Side-chain replacements in an antibody Fv directed at an archaeal exosome protein

A surface that mixes charged and nonpolar groups poses a double problem: a binder must cover the nonpolar parts while compensating the charges for the water they lose. The site considered here, on an exosome protein from Archaea, is of this kind, with aspartates and arginines lying beside valine, cysteine and tryptophan on helices and adjoining loops. All structures and binding effects described here are model predictions, not experimental findings.

Target sequence: MGVHGGEWRVHASAVDDIQVIEDSLAWLSGDITSVSTQKDKSALGAPMFTIISKMTAKQSIFSLGRLQSESVKQILDSGLESRIDEDKFLHLRIDLDALCRGEGEISVDKNAMVAKGRFKLEVYPGQSVNEVAMGIFEDLRDK

Starting Fv: VH: EVQLQESGTELVKPGASVKISCKASGYTTKYDTIHWVKQRPEQGLEWIGYIFPYKGFTKYNEKFKVKATLTADQSSSTAYMQLNSLTSEDSAVYFCKRIISPFKGEEYWGQGTTLTVSS VL: DIELTQSPSSLSASLGGKVTITCKASQDIRDHLGWYQHKPGKGPRLLIHYAVFLVPGIPSRFRGSGSGRDYSFSISNLEGGDIATYYCLQYDSKRTFGGGTKLEIK

A model of the two together, with the target as the first chain:
Amino acid sequence: MGVHGGEWRVHASAVDDIQVIEDSLAWLSGDITSVSTQKDKSALGAPMFTIISKMTAKQSIFSLGRLQSESVKQILDSGLESRIDEDKFLHLRIDLDALCRGEGEISVDKNAMVAKGRFKLEVYPGQSVNEVAMGIFEDLRDK
Amino acid sequence: EVQLQESGTELVKPGASVKISCKASGYTTKYDTIHWVKQRPEQGLEWIGYIFPYKGFTKYNEKFKVKATLTADQSSSTAYMQLNSLTSEDSAVYFCKRIISPFKGEEYWGQGTTLTVSS
Amino acid sequence: DIELTQSPSSLSASLGGKVTITCKASQDIRDHLGWYQHKPGKGPRLLIHYAVFLVPGIPSRFRGSGSGRDYSFSISNLEGGDIATYYCLQYDSKRTFGGGTKLEIK
Repeated sequence: MGVHGGEWRVHASAVDDIQVIEDSLAWLSGDITSVSTQKDKSALGAPMFTIISKMTAKQSIFSLGRLQSESVKQILDSGLESRIDEDKFLHLRIDLDALCRGEGEISVDKNAMVAKGRFKLEVYPGQSVNEVAMGIFEDLRDK
Repeated sequence: EVQLQESGTELVKPGASVKISCKASGYTTKYDTIHWVKQRPEQGLEWIGYIFPYKGFTKYNEKFKVKATLTADQSSSTAYMQLNSLTSEDSAVYFCKRIISPFKGEEYWGQGTTLTVSS
Repeated sequence: DIELTQSPSSLSASLGGKVTITCKASQDIRDHLGWYQHKPGKGPRLLIHYAVFLVPGIPSRFRGSGSGRDYSFSISNLEGGDIATYYCLQYDSKRTFGGGTKLEIK
């Protein structure tokens, strides 16, 4: 409700603990089968990994529920307009170190390693994008 | 298999400080956290806080924020808890716990350190 | 801070029987609940995490259930080795133990 689906994405290198990151995204989505890892090379030929969890609408709402109560409050206090793009995607950044410790903590540090979340908002005629997004997070706070 | 060895039993006077150690042997990861738990007779278990050694982050139960200081030495795989301004209320058994994989429920506990604060 | 109310504080049961312990949180903890067994002279042992998932190596006669604020833990086919104190732990925001339940077997 409120989203069509979503995605968490982590960009990692060969020195990162890929298995821990995969486990963290499985926990975050609630579904190990949603997690895939693609191995690529940088422009200089070094191994790079993209770890992705693609989620249904139901999994997306479940996944947002993994956010810590303090992070939900931070999002509501700061407002949601700056996190929503022109295509009605809600963007979130979760601190990767916290995530690997089993904690869903929103990151505001642009230089921190993160899991990047992207959620397509479900907006019907007569609704504003911001009202839909606020409703999702108000439900998370109040539950 | 991971083993955690805590420092031995301590008998101390009121007002002093003590530093309890928790050394790991066996498998560890950079994402491990070390938690400290207080057990008083008849009062059960209380979570004190944790340290994340890789980045040096700490998180505390507010009740213990002034009482306890958590540190770690990654080179020796040892975590420490310092307790300050000791009173009889600090007499307890103190456990360390290392969480290796929170997603799989993989955690290990030390044997406990008995602290006695005698007046 | 999230409080956990664990009930009962003590139990007495017979070998082969079944016991149930409850844990109520002061707010929704979204299944972030563990159940621990603690015997004298040893560190606690995690039995169940995320409310319902049995830790590998723990017998299936231990069971967790519940959601939201209300959680339950049961032990079936009680054995002498089950004599211990049992605790719930929430880890949704920081960490809080329940008050514990002493289990005796006569």

Binder residues are labelled HC (heavy chain) or LC (light chain) and numbered sequentially along each chain. Initially, HC Tyr31 rests on target Val20 and Cys100, and HC Phe103 lies against target Asp23, Ser24, Trp27, Cys100 and Gly102. HC Lys55, Lys59 and Lys104 pair with target Asp97, Glu103 and Asp23, respectively. Each variant is made from, and compared with, the best design so far, called the baseline.

Variant 1. According to the model, HC Gly105Pro with LC His32Arg likely diminishes binding. HC Gly105 has no steady target contact, and LC His32 only grazes target Trp27 and Arg66. The variant cannot be placed reliably on the target, so no new contacts explain the loss. Proline may restrict the CDR-H3 backbone, or the new arginine may be repelled by target Arg66. Neither replacement is kept.

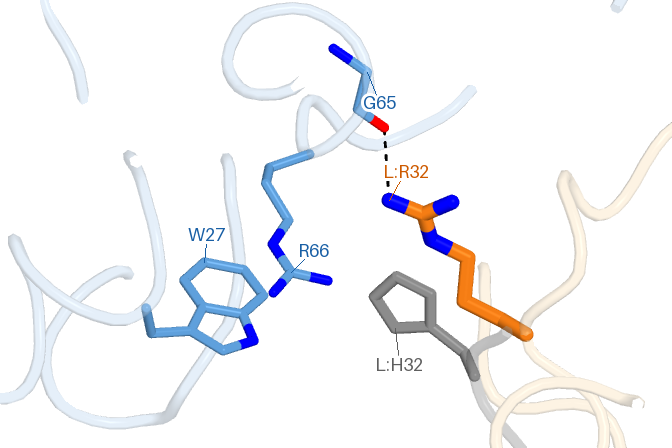
LC His32Arg near target Trp27, Gly65 and Arg66, with the old side chain gray, the new one orange and target residues blue. Here and below, any dashes link polar atoms that lie close in one sampled model; some don't hold up in repeat predictions, and the text doesn't count them.

Variant 2. Once HC Tyr54Phe and LC Tyr50Phe are made, the predicted interaction stays about as strong as in the baseline. Each replacement removes a hydroxyl. HC position 54 remains marginal to target Asp97, while LC Phe50 loses the hydrogen bond to target Trp27 but still lies against it, suggesting that this bond contributes little. LC Arg30 also stops packing against target Gly65. The baseline is unchanged.

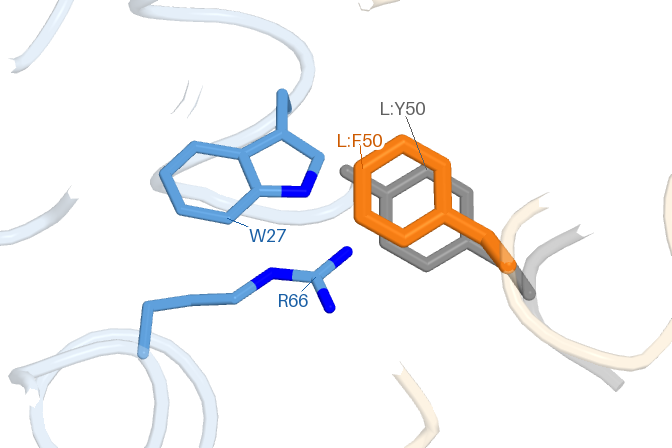
LC Tyr50Phe beside target Trp27 and Arg66.

Variant 3. With HC Lys30Arg and LC Tyr50Phe, the modelled complex seems about as tightly bound. HC Arg30 forms a salt bridge with target Asp16, which the lysine scarcely reaches, and LC Phe50 again meets target Trp27 without a hydrogen bond. The new ion pair may do little more than repay its cost in lost hydration. Neither replacement is adopted here.

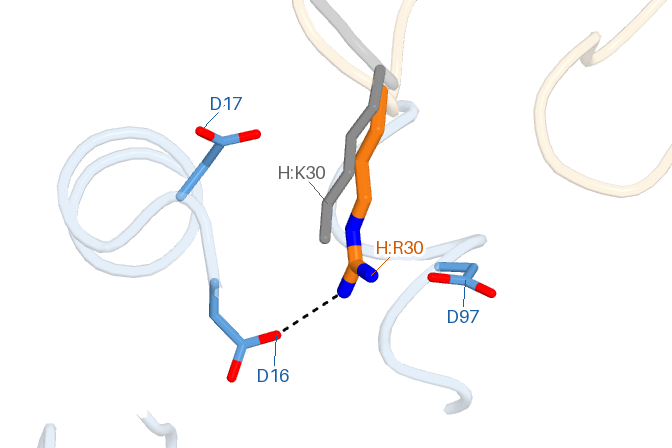
HC Lys30Arg with target Asp16, Asp17 and Asp97.

Variant 4. LC Gln27Arg and LC Tyr50Trp are expected to leave affinity essentially intact. LC Arg27 turns a faint contact with target Ser69 into a hydrogen bond. LC Trp50 keeps the packing against target Trp27 but not the hydrogen bond, and LC Arg30 loses its packing against target Gly65. LC position 50 thus appears to tolerate different aromatic rings. The starting design remains the baseline.

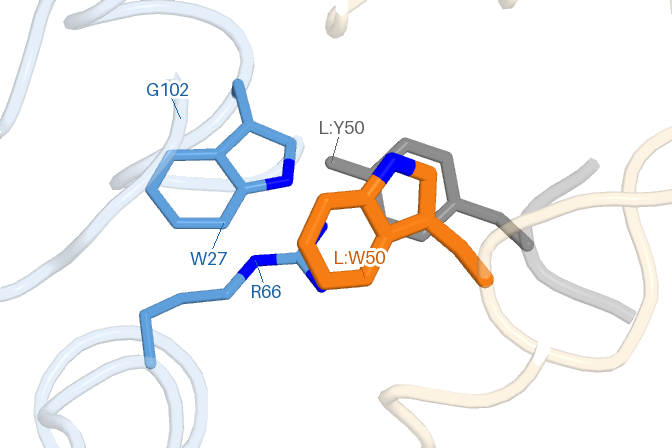
LC Tyr50Trp with target Trp27, Arg66 and Gly102.

Variant 5. The predicted outcome of HC Pro102Ile and HC Lys104Arg is an improvement in target engagement. HC Arg104 preserves the salt bridge to target Asp23 and adds packing against that residue and Gln19, plausibly through its broad guanidinium group. HC Ile102 only brushes target Arg101 and Gly102, whereas the proline rests on that arginine. Elsewhere, HC Thr29 gains contact with target Asp17, while LC Asp28 and Arg30 lose packing against target Lys143 and Gly65, respectively. The two replacements cannot be credited separately, and both enter the baseline.

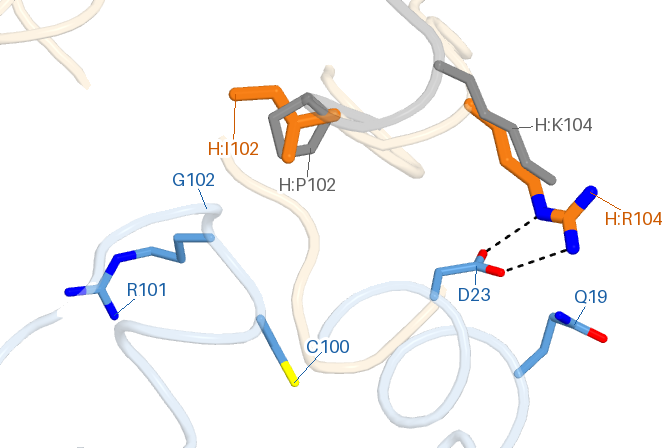
HC Pro102Ile and HC Lys104Arg with target Gln19, Asp23, Arg101 and Gly102.

Variant 6. The model indicates that HC Tyr31Ile with HC Arg104Tyr likely diminishes binding severely. In the baseline, HC Tyr31 covers target Asp17, Val20 and Cys100, and HC Arg104 pairs with target Asp23. The variant has no dependable binding geometry, perhaps because a broad ring and a complementary charge are removed from their sites together. It is discarded.

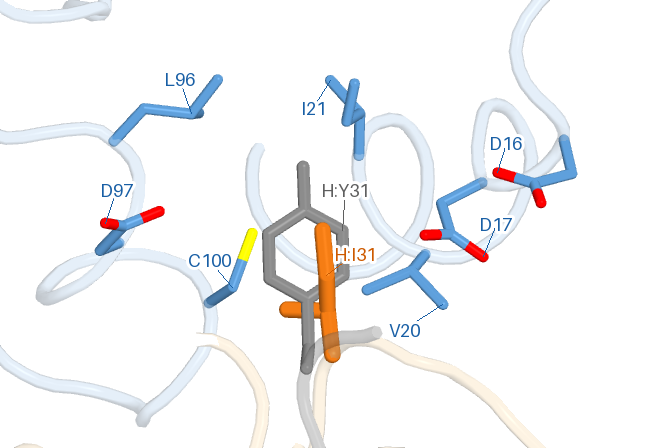
HC Tyr31Ile among target Asp17, Val20, Asp97 and Cys100.

Variant 7. Once HC Tyr31Leu and HC Ile102Asn are made, the predicted interaction is badly undermined. The new contacts are uncertain. Leucine is hydrophobic but may not reproduce the tyrosine's flat contact with target Val20 and Cys100, while asparagine introduces a polar amide where isoleucine lightly touches target Arg101 and Gly102. The baseline stands.

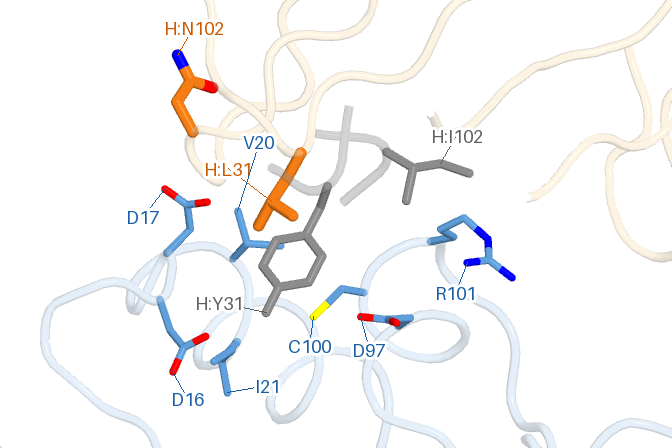
HC Tyr31Leu and HC Ile102Asn, superimposed on the baseline pose, with target Val20, Cys100 and Arg101.

Variant 8. With HC Tyr31Met and HC Thr33Val, the modelled complex seems far more loosely bound. Flexible methionine replaces the rigid ring over target Val20 and Cys100, and valine removes the hydroxyl of a threonine lying against target Arg101. Either could be responsible, and the model offers no trustworthy arrangement to distinguish them. Neither is retained.

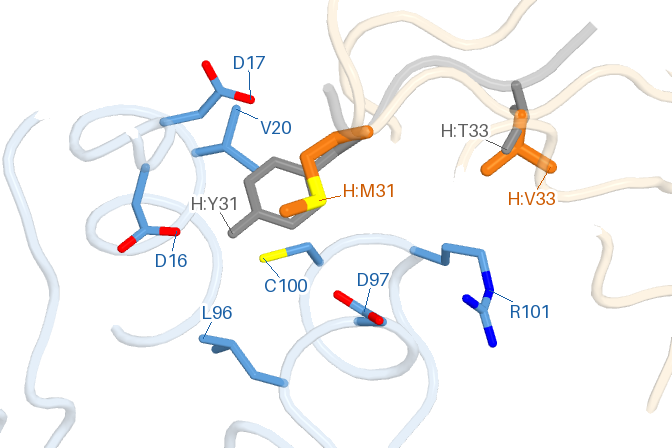
HC Tyr31Met and HC Thr33Val with target Val20, Asp97, Cys100 and Arg101.

Variant 9. HC Tyr31Val and HC Ile102Ser are expected to lower affinity greatly. Both shorten side chains, one facing target Asp17, Val20 and Cys100, the other skirting target Arg101 and Gly102. No reliable complex emerges, and the baseline is kept. The shared fate of isoleucine, leucine, methionine and valine suggests that HC position 31 needs more than hydrophobicity, although each comes with a second replacement.

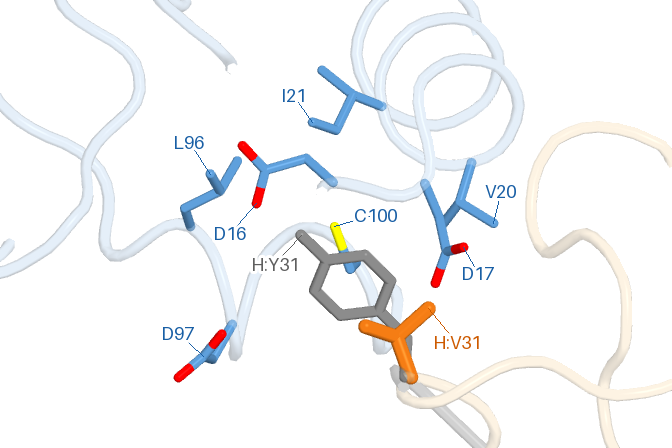
HC Tyr31Val among target Asp17, Val20, Ile21 and Cys100.

Variant 10. The computed outcome of HC Tyr27Phe and HC Thr33Arg is a large loss of engagement. HC Tyr27 hardly meets target Asp17, whereas HC Thr33 sits against target Arg101. Crowding and repulsion between the two arginines are a plausible cause, but the variant's contacts cannot be assigned with confidence. It is not carried forward.

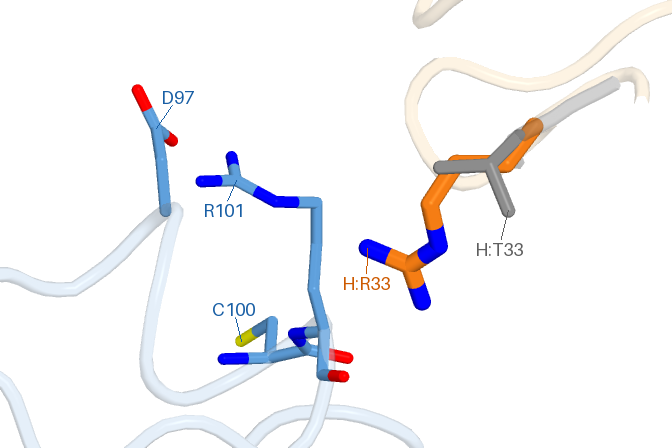
HC Thr33Arg, superimposed on the baseline pose, with target Asp97, Cys100 and Arg101.

Variant 11. From what the model says, HC Phe57Glu with HC Ser101Arg likely enhances binding. Both turn marginal contacts into salt bridges: HC Glu57 pairs with target Arg101, and HC Arg101 pairs with target Asp23 while lying along Gln19. HC Ile102 also settles against target Arg101 and Gly102. These gains apparently outweigh a lost hydrogen bond from HC Tyr50 to target Arg101, and lost packing of HC Phe103 and Arg104 against target Cys100 and Gln19, respectively. Both replacements join the baseline.

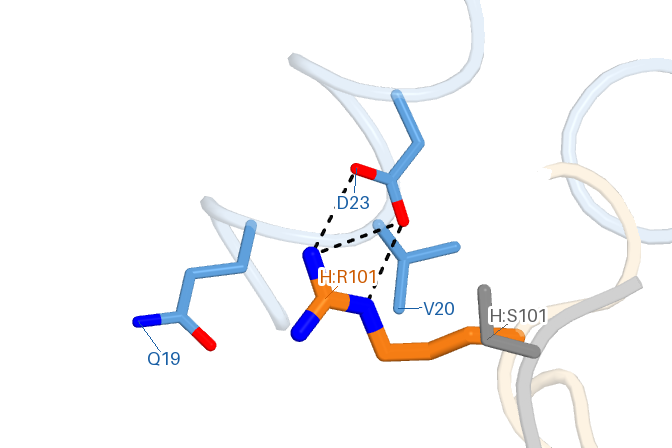
HC Ser101Arg with target Gln19, Val20 and Asp23.

Variant 12. Once HC Thr29Tyr and HC Arg101Met are made, the predicted interaction is greatly weakened. HC Tyr29 keeps the packing against target Asp17 and Val20 and adds a hydrogen bond to the aspartate. HC Met101 reaches target Val20 but gives up the Gln19 contact and the Asp23 salt bridge. Among other shifts, HC Lys30 and Tyr31 lose contacts with target Asp17, while HC Phe103 regains target Cys100. The missing charge or a disturbed CDR-H1 may explain the loss, and the variant is set aside.

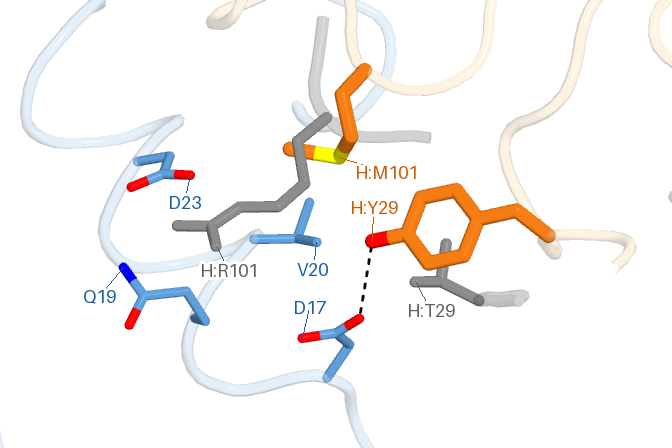
HC Arg101Met and HC Thr29Tyr with target Asp17, Gln19, Val20 and Asp23.

Variant 13. With HC Lys30Arg and HC Phe52Tyr, the modelled complex seems more tightly bound. HC position 30 exchanges a salt bridge to target Asp16 and a backbone hydrogen bond to Asp17 for a salt bridge to Asp97. HC Tyr52 retains the ring's packing against target Asp97 and Arg101 and adds a hydrogen bond to that aspartate. HC Tyr31 and Phe103 gain packing against target Arg101 and Cys100, respectively, although CDR-H1 packing against target Asp17 and the HC Lys59 bridge to target Glu103 lapse. Since variant 3 includes HC Lys30Arg without a gain, any benefit from it probably depends on its surroundings. Both replacements are carried forward.

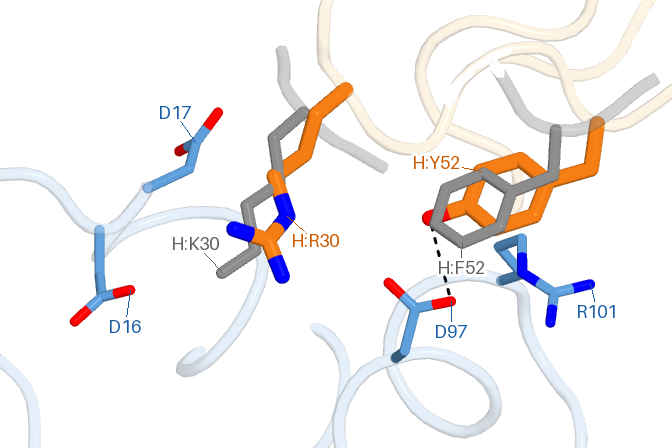
HC Phe52Tyr and HC Lys30Arg with target Asp16, Asp17, Asp97 and Arg101.

Variant 14. HC Arg104His and LC Arg30Met are expected to lower affinity. Histidine, shorter and mostly neutral, offers target Asp23 a hydrogen bond in place of a salt bridge. LC Met30 trades hydrogen bonds to the backbone of target Gly65 and Leu67 for packing against Phe62 and Gly65 and a backbone hydrogen bond to Arg66. HC Lys59 regains target Glu103 and LC His32 meets target Trp27, apparently without making up for the arginines. The baseline is retained.

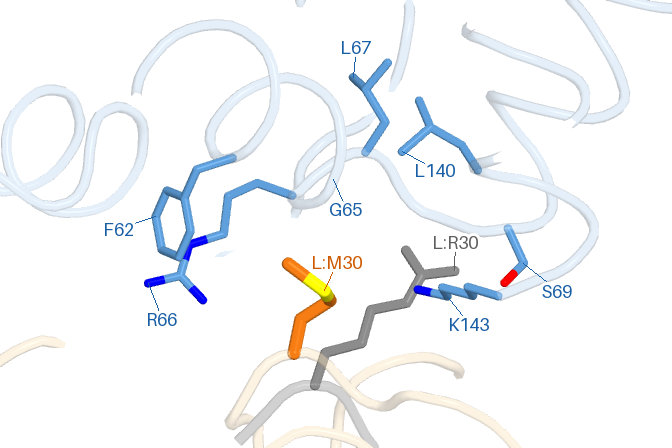
LC Arg30Met with target Phe62, Gly65, Arg66 and Leu67.

Variant 15. The predicted outcome of HC Tyr50Arg and HC Tyr52Ser is a loss of engagement. Where HC Tyr50 only skims target Arg101 and Glu103, arginine pairs with the glutamate but brings its positive charge close to target Arg101. HC Ser52 forfeits the hydrogen bond to target Asp97 and the ring's packing against Asp97 and Arg101, and HC Tyr31 also loses its packing against that arginine. Repulsion and reduced coverage may both contribute. Neither replacement is kept.

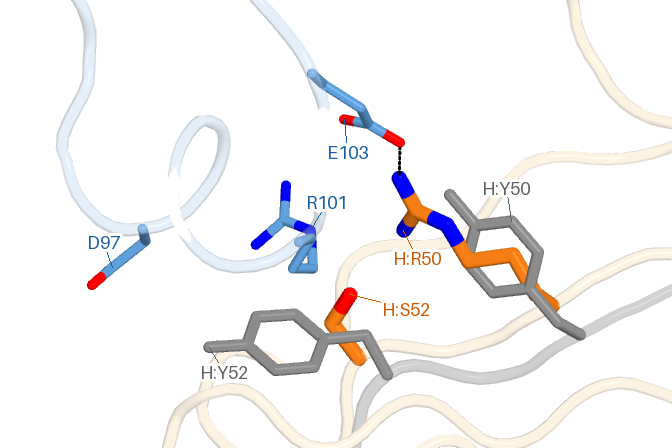
HC Tyr50Arg and HC Tyr52Ser with target Asp97, Arg101 and Glu103.

The best design overall is variant 13, which carries HC Lys30Arg, Phe52Tyr, Phe57Glu, Ser101Arg, Pro102Ile and Lys104Arg with an unchanged LC. It is predicted to bind far better than the starting Fv, and its interface is modelled with confidence.

Final Fv: VH: EVQLQESGTELVKPGASVKISCKASGYTTRYDTIHWVKQRPEQGLEWIGYIYPYKGETKYNEKFKVKATLTADQSSSTAYMQLNSLTSEDSAVYFCKRIIRIFRGEEYWGQGTTLTVSS VL: DIELTQSPSSLSASLGGKVTITCKASQDIRDHLGWYQHKPGKGPRLLIHYAVFLVPGIPSRFRGSGSGRDYSFSISNLEGGDIATYYCLQYDSKRTFGGGTKLEIK

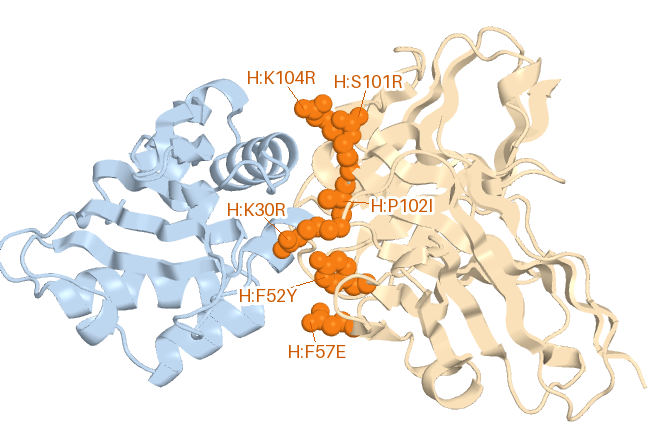
The whole final complex, with the target pale blue, the binder pale orange and side chains that differ from the start shown as orange spheres.

For this target, the predictions favor aromatic packing surrounded by complementary charges. HC Tyr31 covers target Val20, Asp97, Cys100 and Arg101, while HC Phe103, which is never varied, spans target Asp23, Ser24, Trp27, Cys100 and Gly102. Target Asp97 is best served by cations at HC 30 and 55 and a hydrogen-bonding ring at HC 52, and target Arg101 by a carboxylate at HC 57. Arginines suit HC 101 and 104, which in the final complex hydrogen-bond to target Gln19 and pair with target Asp23, respectively. LC Arg30 donates hydrogen bonds to the target backbone, and LC 50 accepts tyrosine, phenylalanine or tryptophan against target Trp27.

The predictions disfavor aliphatic residues at HC 31, a small residue at HC 52, proline at HC 105, arginine at HC 33 or 50 beside target Arg101, and removal of the positive charges facing target Asp23. Because every variant combines two replacements, these preferences for individual positions remain inferences.